# Fitting a minibinder to a DUF2490 domain-containing protein

The surface covered by the binder was a stretch of strands and loops, rich in acidic side chains, with a lysine-rich segment and a small hydrophobic patch. It belonged to a DUF2490 domain-containing protein from Bacteroidota.

Target sequence: MRIRIYLLLLAILFNFVSYAQTDPSTWIELGFSKKVVKNLKVEFNPELRLFCDFKMDTYILEGGLSYKLHKYLTIAGYYRYEKEWDYKKSTGAYKGQVASNRIAFDAKSGFDLNRFDFQFRLRYTNGADFDQTTDDKASYFRYRAKIDYDIKGSKFAPYFSVEAFHDLILDHVDKVRYTGGLSYPINDRHELGLFYRFQDYSEADKSGTNIIGIGYSLKF

Starting 85-residue binder: DAEEAAAEIRKRYVRAQIRRYLRTADQDPNALDLEDMSEAELAAVIKQLLDQAENNDDDDDGDSRRTRDAYYPLKQYYRLWQARQ

Computed backbone of the complex, before any changes:
Amino acid sequence: MRIRIYLLLLAILFNFVSYAQTDPSTWIELGFSKKVVKNLKVEFNPELRLFCDFKMDTYILEGGLSYKLHKYLTIAGYYRYEKEWDYKKSTGAYKGQVASNRIAFDAKSGFDLNRFDFQFRLRYTNGADFDQTTDDKASYFRYRAKIDYDIKGSKFAPYFSVEAFHDLILDHVDKVRYTGGLSYPINDRHELGLFYRFQDYSEADKSGTNIIGIGYSLKF
Amino acid sequence: DAEEAAAEIRKRYVRAQIRRYLRTADQDPNALDLEDMSEAELAAVIKQLLDQAENNDDDDDGDSRRTRDAYYPLKQYYRLWQARQ
């Protein structure tokens, strides 16, 4: 039974890679966390984004706190620093870089049903480029639902999530993010991940973004 | 009221996005006096910018990803403004 499930997971993963199409971006997501007192965690989440040719796209440094208020409710707050590289579309020539910051506040809930784990997150964000006035701050609500499956006798855990990005200033959903992947808890402290992500934009002329990503998390 | 406040927030945001677009398109972000414009006047400015971008479409190799990322919020504003009319 276990071998058949692994083969099915590999076939599903292979289909995701096939649908990634040509020219996927690469995202590397790291997570570091420590429970500092009961119900309170400190988090640090660096991230690197590369274009399909492995040119620098963005790096992100995010830090914050999360607090489990209740069995079904966790809240969190984060500060996020980003630096983004810009290039000419036609030549690929470097044009410069822009730094920005963002605050985020989360409310998270979830439950298990048999071998399925369901997670829901509401996130508020507010942020802008450093070289901009405060008047150009973007504000979003982000709505995320995630499902994980606990395979009997296996450390591989497939998951799928969908997240809608609701622009609060213009009052519309401008992006939906789909993620499918596998997580592998090496042990109680270390976890690896491999995922495919697709970002679908409401603007018809804006092409969707294909992403292949790697995750690593460490709980101190 | 709530709608009037929302409109002021949208106008401030849109003025900043117009300036961001002009700057990323290597134009003077202060070339236009946007501060006293109504939403209709800002939409008209945006329409002109969108038309210019379409006329320079496939052969404008000067465009960057930041120019295009600034372009789409303006396009979204214009469409949503039209829908409210």

All structures and outcomes here were predicted rather than measured, and real binding may differ. Each round altered the best design so far, called the reference. Changes came in pairs, so neither partner's effect was isolated.

## Round 1: Q27→R + Q76→R

Binder loop residue Q27 had no lasting target contact, while Q76, on helix 3, lay against target H172. Predicted affinity seemed about the same, and the starting design remained the reference.

R27 stayed free. R76 formed salt bridges with target D167, D174 and E203, but binder K75 lost E203, perhaps offsetting the gain.

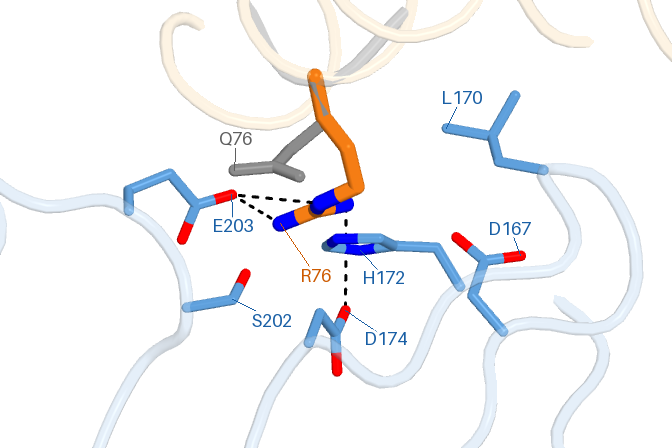
Q76→R near target D167, H172, D174 and E203, with the old side chain gray, the new one orange and target residues blue. Dashes in these pictures mark polar contacts in a single prediction; a bond that most other predictions lack is treated as absent in the text.

## Round 2: R20→W + S64→K

On binder helix 1, R20 paired with target D129, and in the loop S64 hydrogen-bonded to target D86. In the modelled complex, these changes sharply reduced affinity.

W20 only grazed target D129 and Q132, and K64 lay against target K95 without bonding to D86. Giving up both polar anchors probably explained the drop.

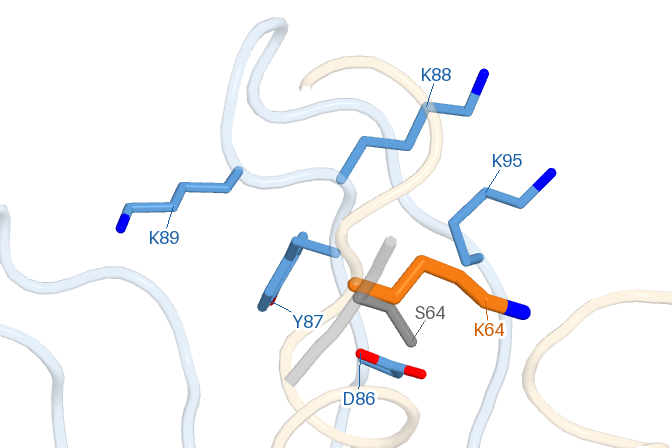
S64→K beside target D86 and K95.

## Round 3: Y13→I + S64→Q

Binder Y13, on helix 1, covered the target's hydrophobic I169 and L170, while S64 contacted target D86 and K95. According to the model, the pair likely diminished binding severely.

The binder could not be placed reliably, leaving no contacts to interpret.

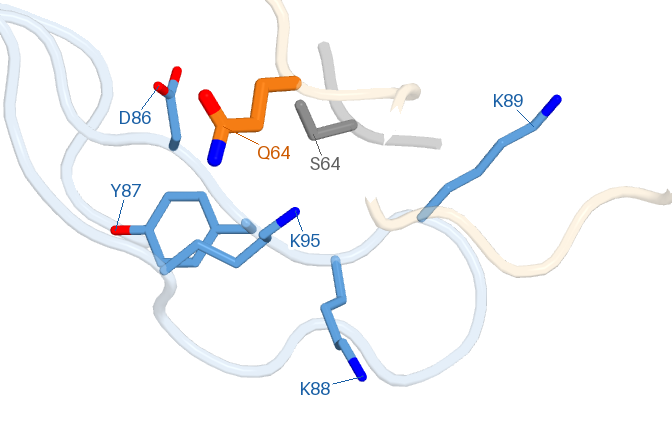
S64→Q near target D86, K89 and K95.

## Round 4: Q76→F + Y77→V

These neighbours on binder helix 3 rested on target H172 and L170, respectively. Against the reference, the changes gave much poorer predicted binding.

Again the binder's position was too uncertain to support a structural explanation.

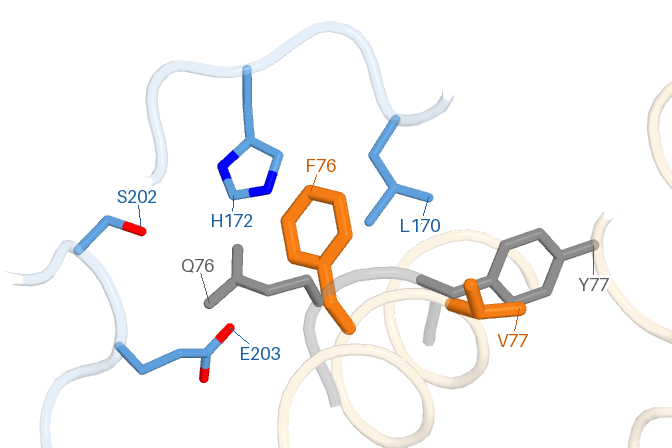
Q76→F + Y77→V by target L170 and H172.

## Round 5: R12→N + Y13→H

On binder helix 1, R12 brushed target D135, and Y13 spanned target I169 and L170. The resulting binder was predicted to be looser than the reference.

N12 made no stable contact. H13 hydrogen-bonded to target D136 and kept I169 but lost L170, suggesting that the smaller, more polar ring covered the patch less well.

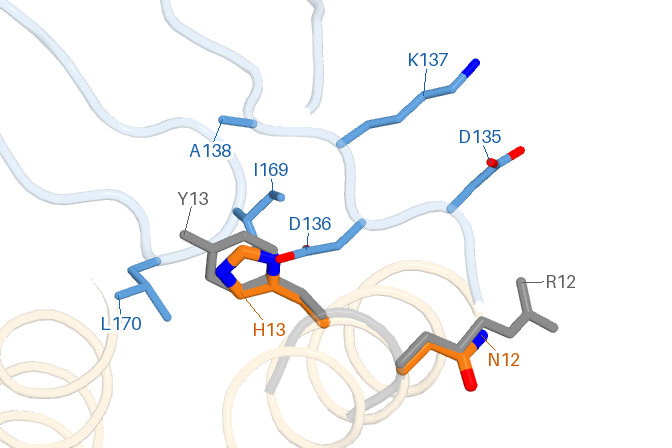
R12→N + Y13→H near target D135, D136, I169 and L170.

## Round 6: P73→L + Q76→D

On binder helix 3, P73 scarcely reached target L170, and Q76 leaned on target H172. Computed affinity improved greatly, and this design became the reference.

L73 settled onto target L170, while D76 kept H172 despite the nearby negative charge of E203. Elsewhere, binder Y13, T24 and R66 gained target A138, K95 and E84, respectively. Leucine plausibly buried more hydrophobic surface, and removing proline may have steadied the helix, though the aspartate could also have contributed.

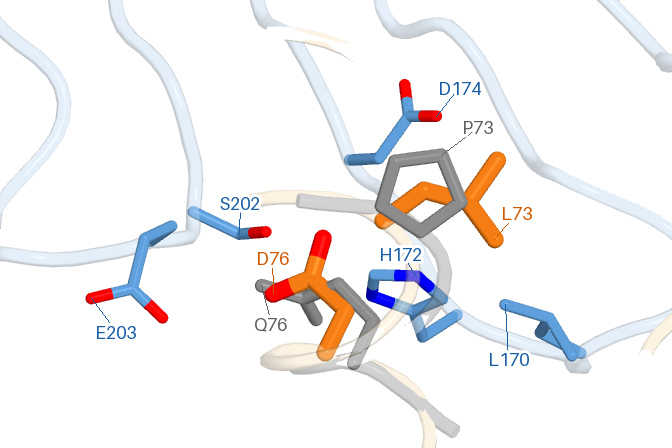
P73→L + Q76→D facing target L170, H172 and E203.

## Round 7: D61→Q + Y72→R

Binder loop residue D61 formed a salt bridge with target K88. Y72, on helix 3, lay across target E203, D205 and K206, hydrogen-bonding to the D205 backbone. The variant's modelled affinity appeared lower than the reference's.

Q61 lost K88, and R72 lost D205. Arginine formed no salt bridge despite its acidic surroundings, so tyrosine's ring and hydroxyl may have suited this loop better than a positive charge.

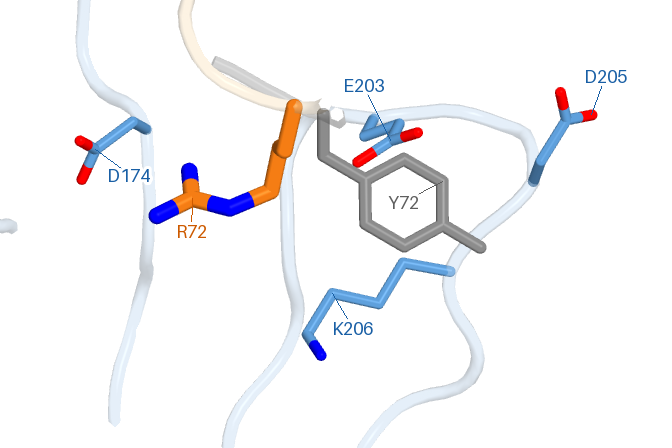
Y72→R alongside target E203, D205 and K206.

## Round 8: A16→R + K75→Q

Binder A16, on helix 1, sat against target D136, and K75, on helix 3, bridged target E203 and D205. For the predicted complex, this was a strongly affinity-reducing pair.

R16 gained a salt bridge to target D135, while Q75 made only hydrogen bonds, to D205 and the A204 backbone. Losing charge beside that acidic loop may have been costly, as may adding bulk at position 16.

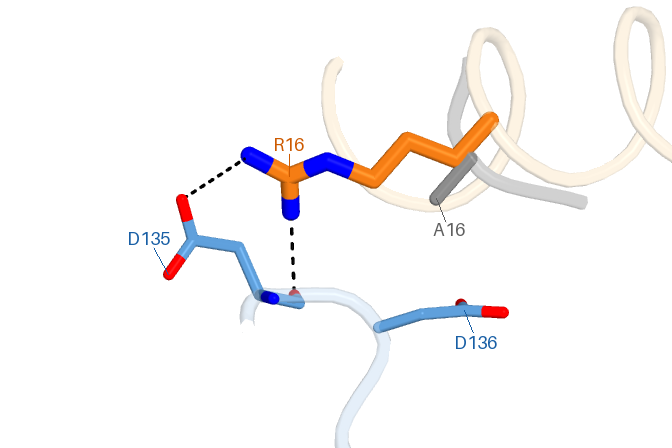
A16→R next to target D135 and D136.

## Round 9: R66→T + Y77→Q

On binder helix 3, R66 paired with target E84 and D129 and lay over D86 and V98, while Y77 touched target L170. The model indicated that binding likely weakened a great deal.

T66 bonded to D86 but lost the salt bridges and V98, whereas Q77 still met L170. Short, neutral threonine presumably could not replace arginine's reach and charge, though losing the aromatic ring at 77 may also have mattered.

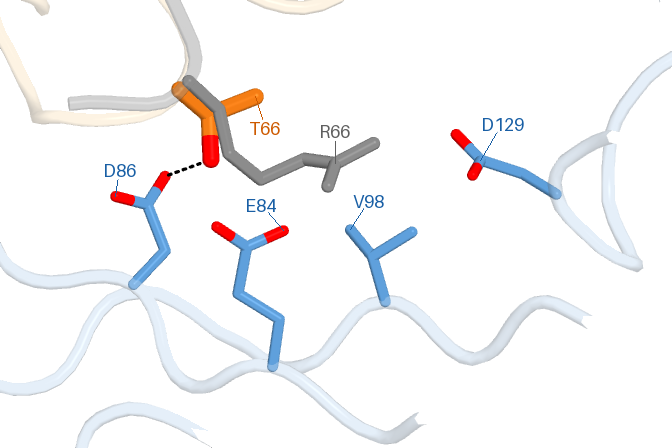
R66→T among target E84, D86, V98 and D129.

## Round 10: D63→A + L80→V

Binder loop residue D63 held target K89 through packing and a backbone hydrogen bond. L80, on helix 3, touched target L170 and H172. Relative to the reference, the pair diminished predicted binding.

A63 kept only the backbone bond, and V80 kept only H172. Both shorter side chains surrendered packing, a likely source of the loss.

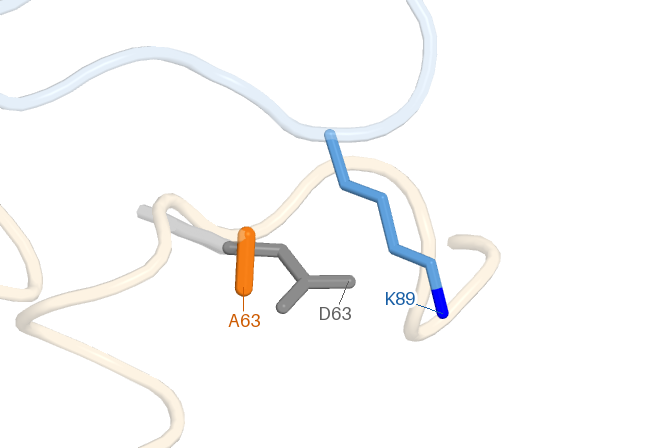
D63→A beside target K89.

## Round 11: D63→V + R68→E

Binder D63 lay against target K89, and R68, on helix 3, put a positive charge near the same lysine. This binder was modelled as tighter than the reference and replaced it.

V63 preserved both the backbone bond and the packing, while E68 formed a salt bridge with K89. Binder R65 also gained a backbone bond to target Y87. Turning repulsion into attraction probably helped, although binder D69 and K75 lost salt bridges to target K206 and E203.

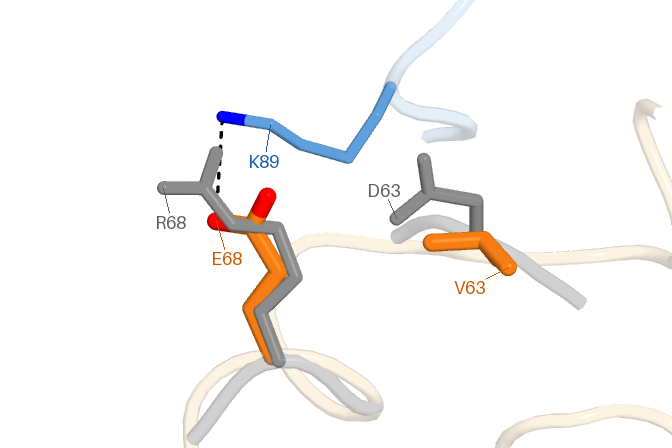
D63→V + R68→E around target K89.

## Round 12: R23→Q + L80→W

Binder R23, on helix 1, skimmed target D131 and Q132, while L80 spanned target L170 and H172. Expected affinity fell far below the reference's.

Q23 remained peripheral. W80 kept L170 and bonded to its backbone but lost H172. Binder Y13 also left target L170, and D76 lost its bond to target S202, suggesting that the bulky indole disturbed the surrounding fit.

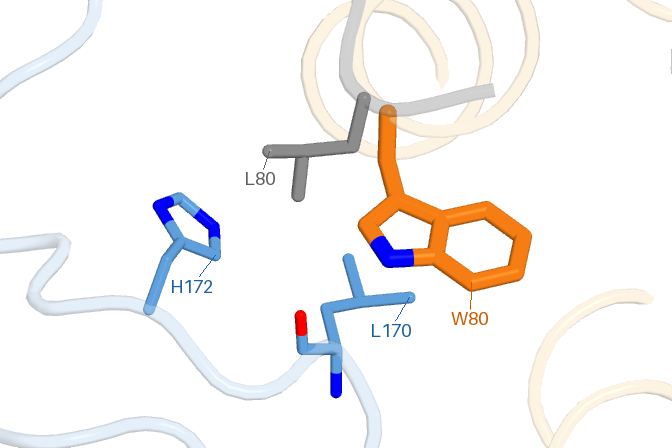
L80→W at target L170 and H172.

## Round 13: R79→H + L80→M

On binder helix 3, R79 formed a salt bridge with target E203, and L80 rested on target L170 and H172. Computed affinity seemed lower than the reference's.

H79 offered E203 only a hydrogen bond, and M80 lost L170. Every replacement for L80 kept just one of its partners, hinting that leucine's shape suited the space between them.

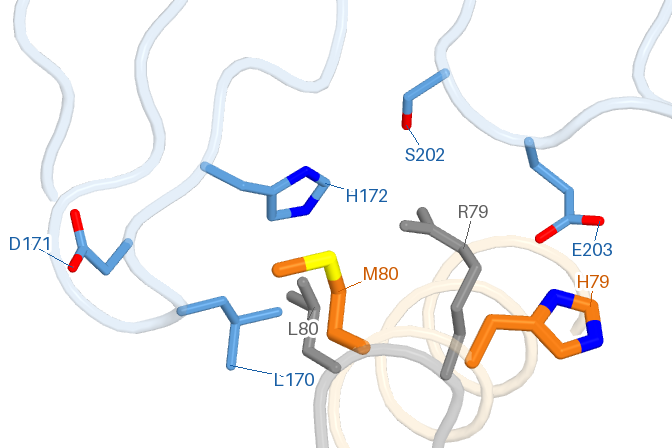
R79→H + L80→M near target L170, H172 and E203.

## Round 14: R10→V + D76→H

Binder R10, on helix 1, reached target L170. D76 lay against target H172 and E203 and hydrogen-bonded to S202. In the modelled complex, the pair lowered affinity.

V10 hardly reached the hydrophobic patch. H76 bonded to H172 and E203 but lost S202, and binder R65 lost backbone bonds with target D86 and Y87. Those losses apparently outweighed any relief from removing a negative charge near E203.

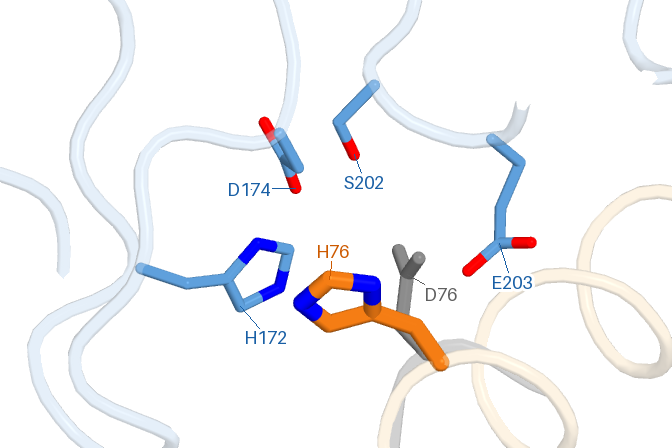
D76→H among target H172, S202 and E203.

## Round 15: T24→A + G62→D

Binder T24, on helix 1, and G62, in the loop, both hydrogen-bonded through their backbones to target K95. By the model's account, the changes likely weakened binding.

Both bonds disappeared, although D62 built a new network along target K88 to T91. Replacing flexible glycine may have shifted the loop, since binder V63 and R65 also lost packing.

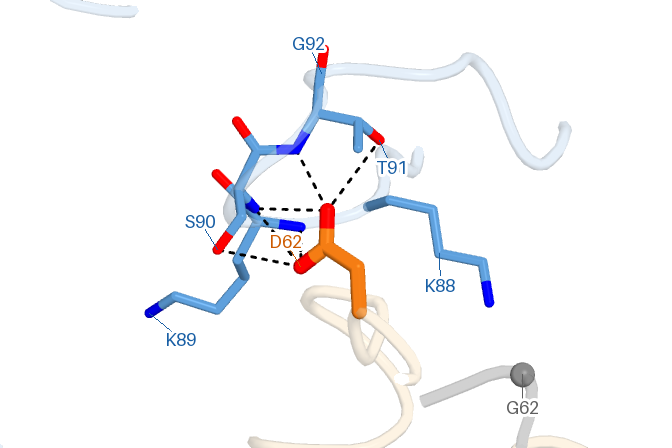
G62→D near target K88, K89, S90 and T91, with the old binder superposed on the new pose.

## Round 16: R12→K + Y13→W

Binder R12 lightly touched target D135, while Y13 nestled among target D136, A138, I169 and L170. Compared with the reference, the pair gave weaker predicted binding.

K12 had no stable partner, W13 lost A138, and binder D76 lost its bond to target S202. Taken with the isoleucine and histidine variants, this suggested that tyrosine's particular shape mattered more than bulk.

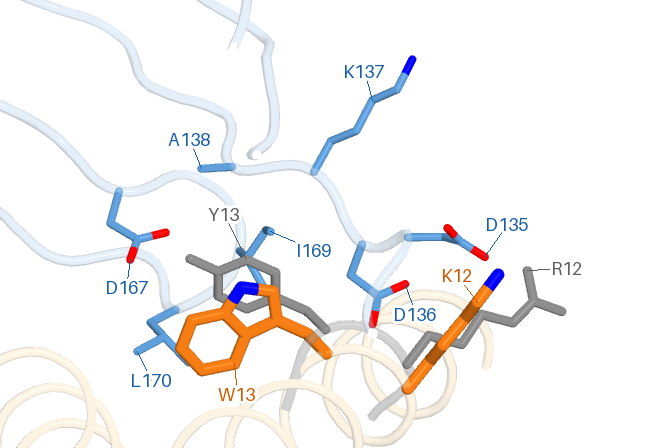
R12→K + Y13→W by target D135, D136, A138, I169 and L170.

## P73→L + Q76→D + D63→V + R68→E

The best design came from round 11 and carried these four changes. It was predicted to bind far better than the start, with a confidently modelled interface.

Final sequence: DAEEAAAEIRKRYVRAQIRRYLRTADQDPNALDLEDMSEAELAAVIKQLLDQAENNDDDDDGVSRRTEDAYYLLKDYYRLWQARQ

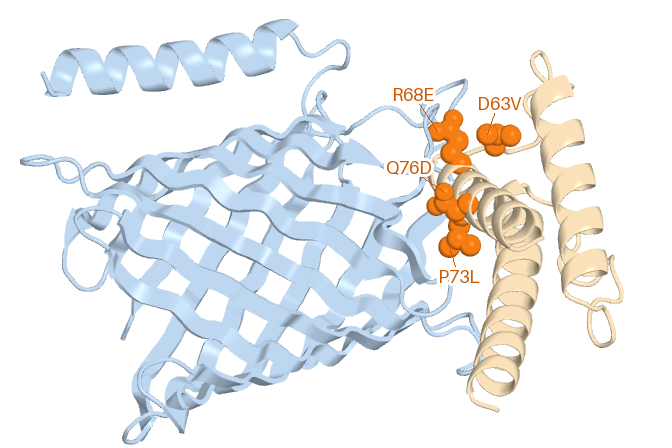
The whole final complex, with the target pale blue, the binder pale orange and side chains differing from the start as orange spheres.

## What the predictions favored

The predictions favored close, well-sized packing around target I169, L170 and H172, supplied by binder tyrosines at 13 and 77 and leucines at 73 and 80, with aspartate at 76 bonding to target S202. The target's acidic regions suited long, positive side chains: binder R20, R65 and R66 around target D57, E84 and D129, and binder K75 and R79, beside aromatic Y72, at target E203 and D205. Along the lysine-rich segment, the preferred binder had glycine at 62, valine at 63, a small serine at 64 bonding to target D86, and glutamate at 68 facing target K89.

Within the limits of paired changes, the predictions argued against removing the anchoring positive charges, resizing binder Y13 or L80, lengthening S64, or placing positive charge beside target K89. New hydrogen bonds alone were a poor guide, since several variants gained them while losing established contacts and predicted affinity.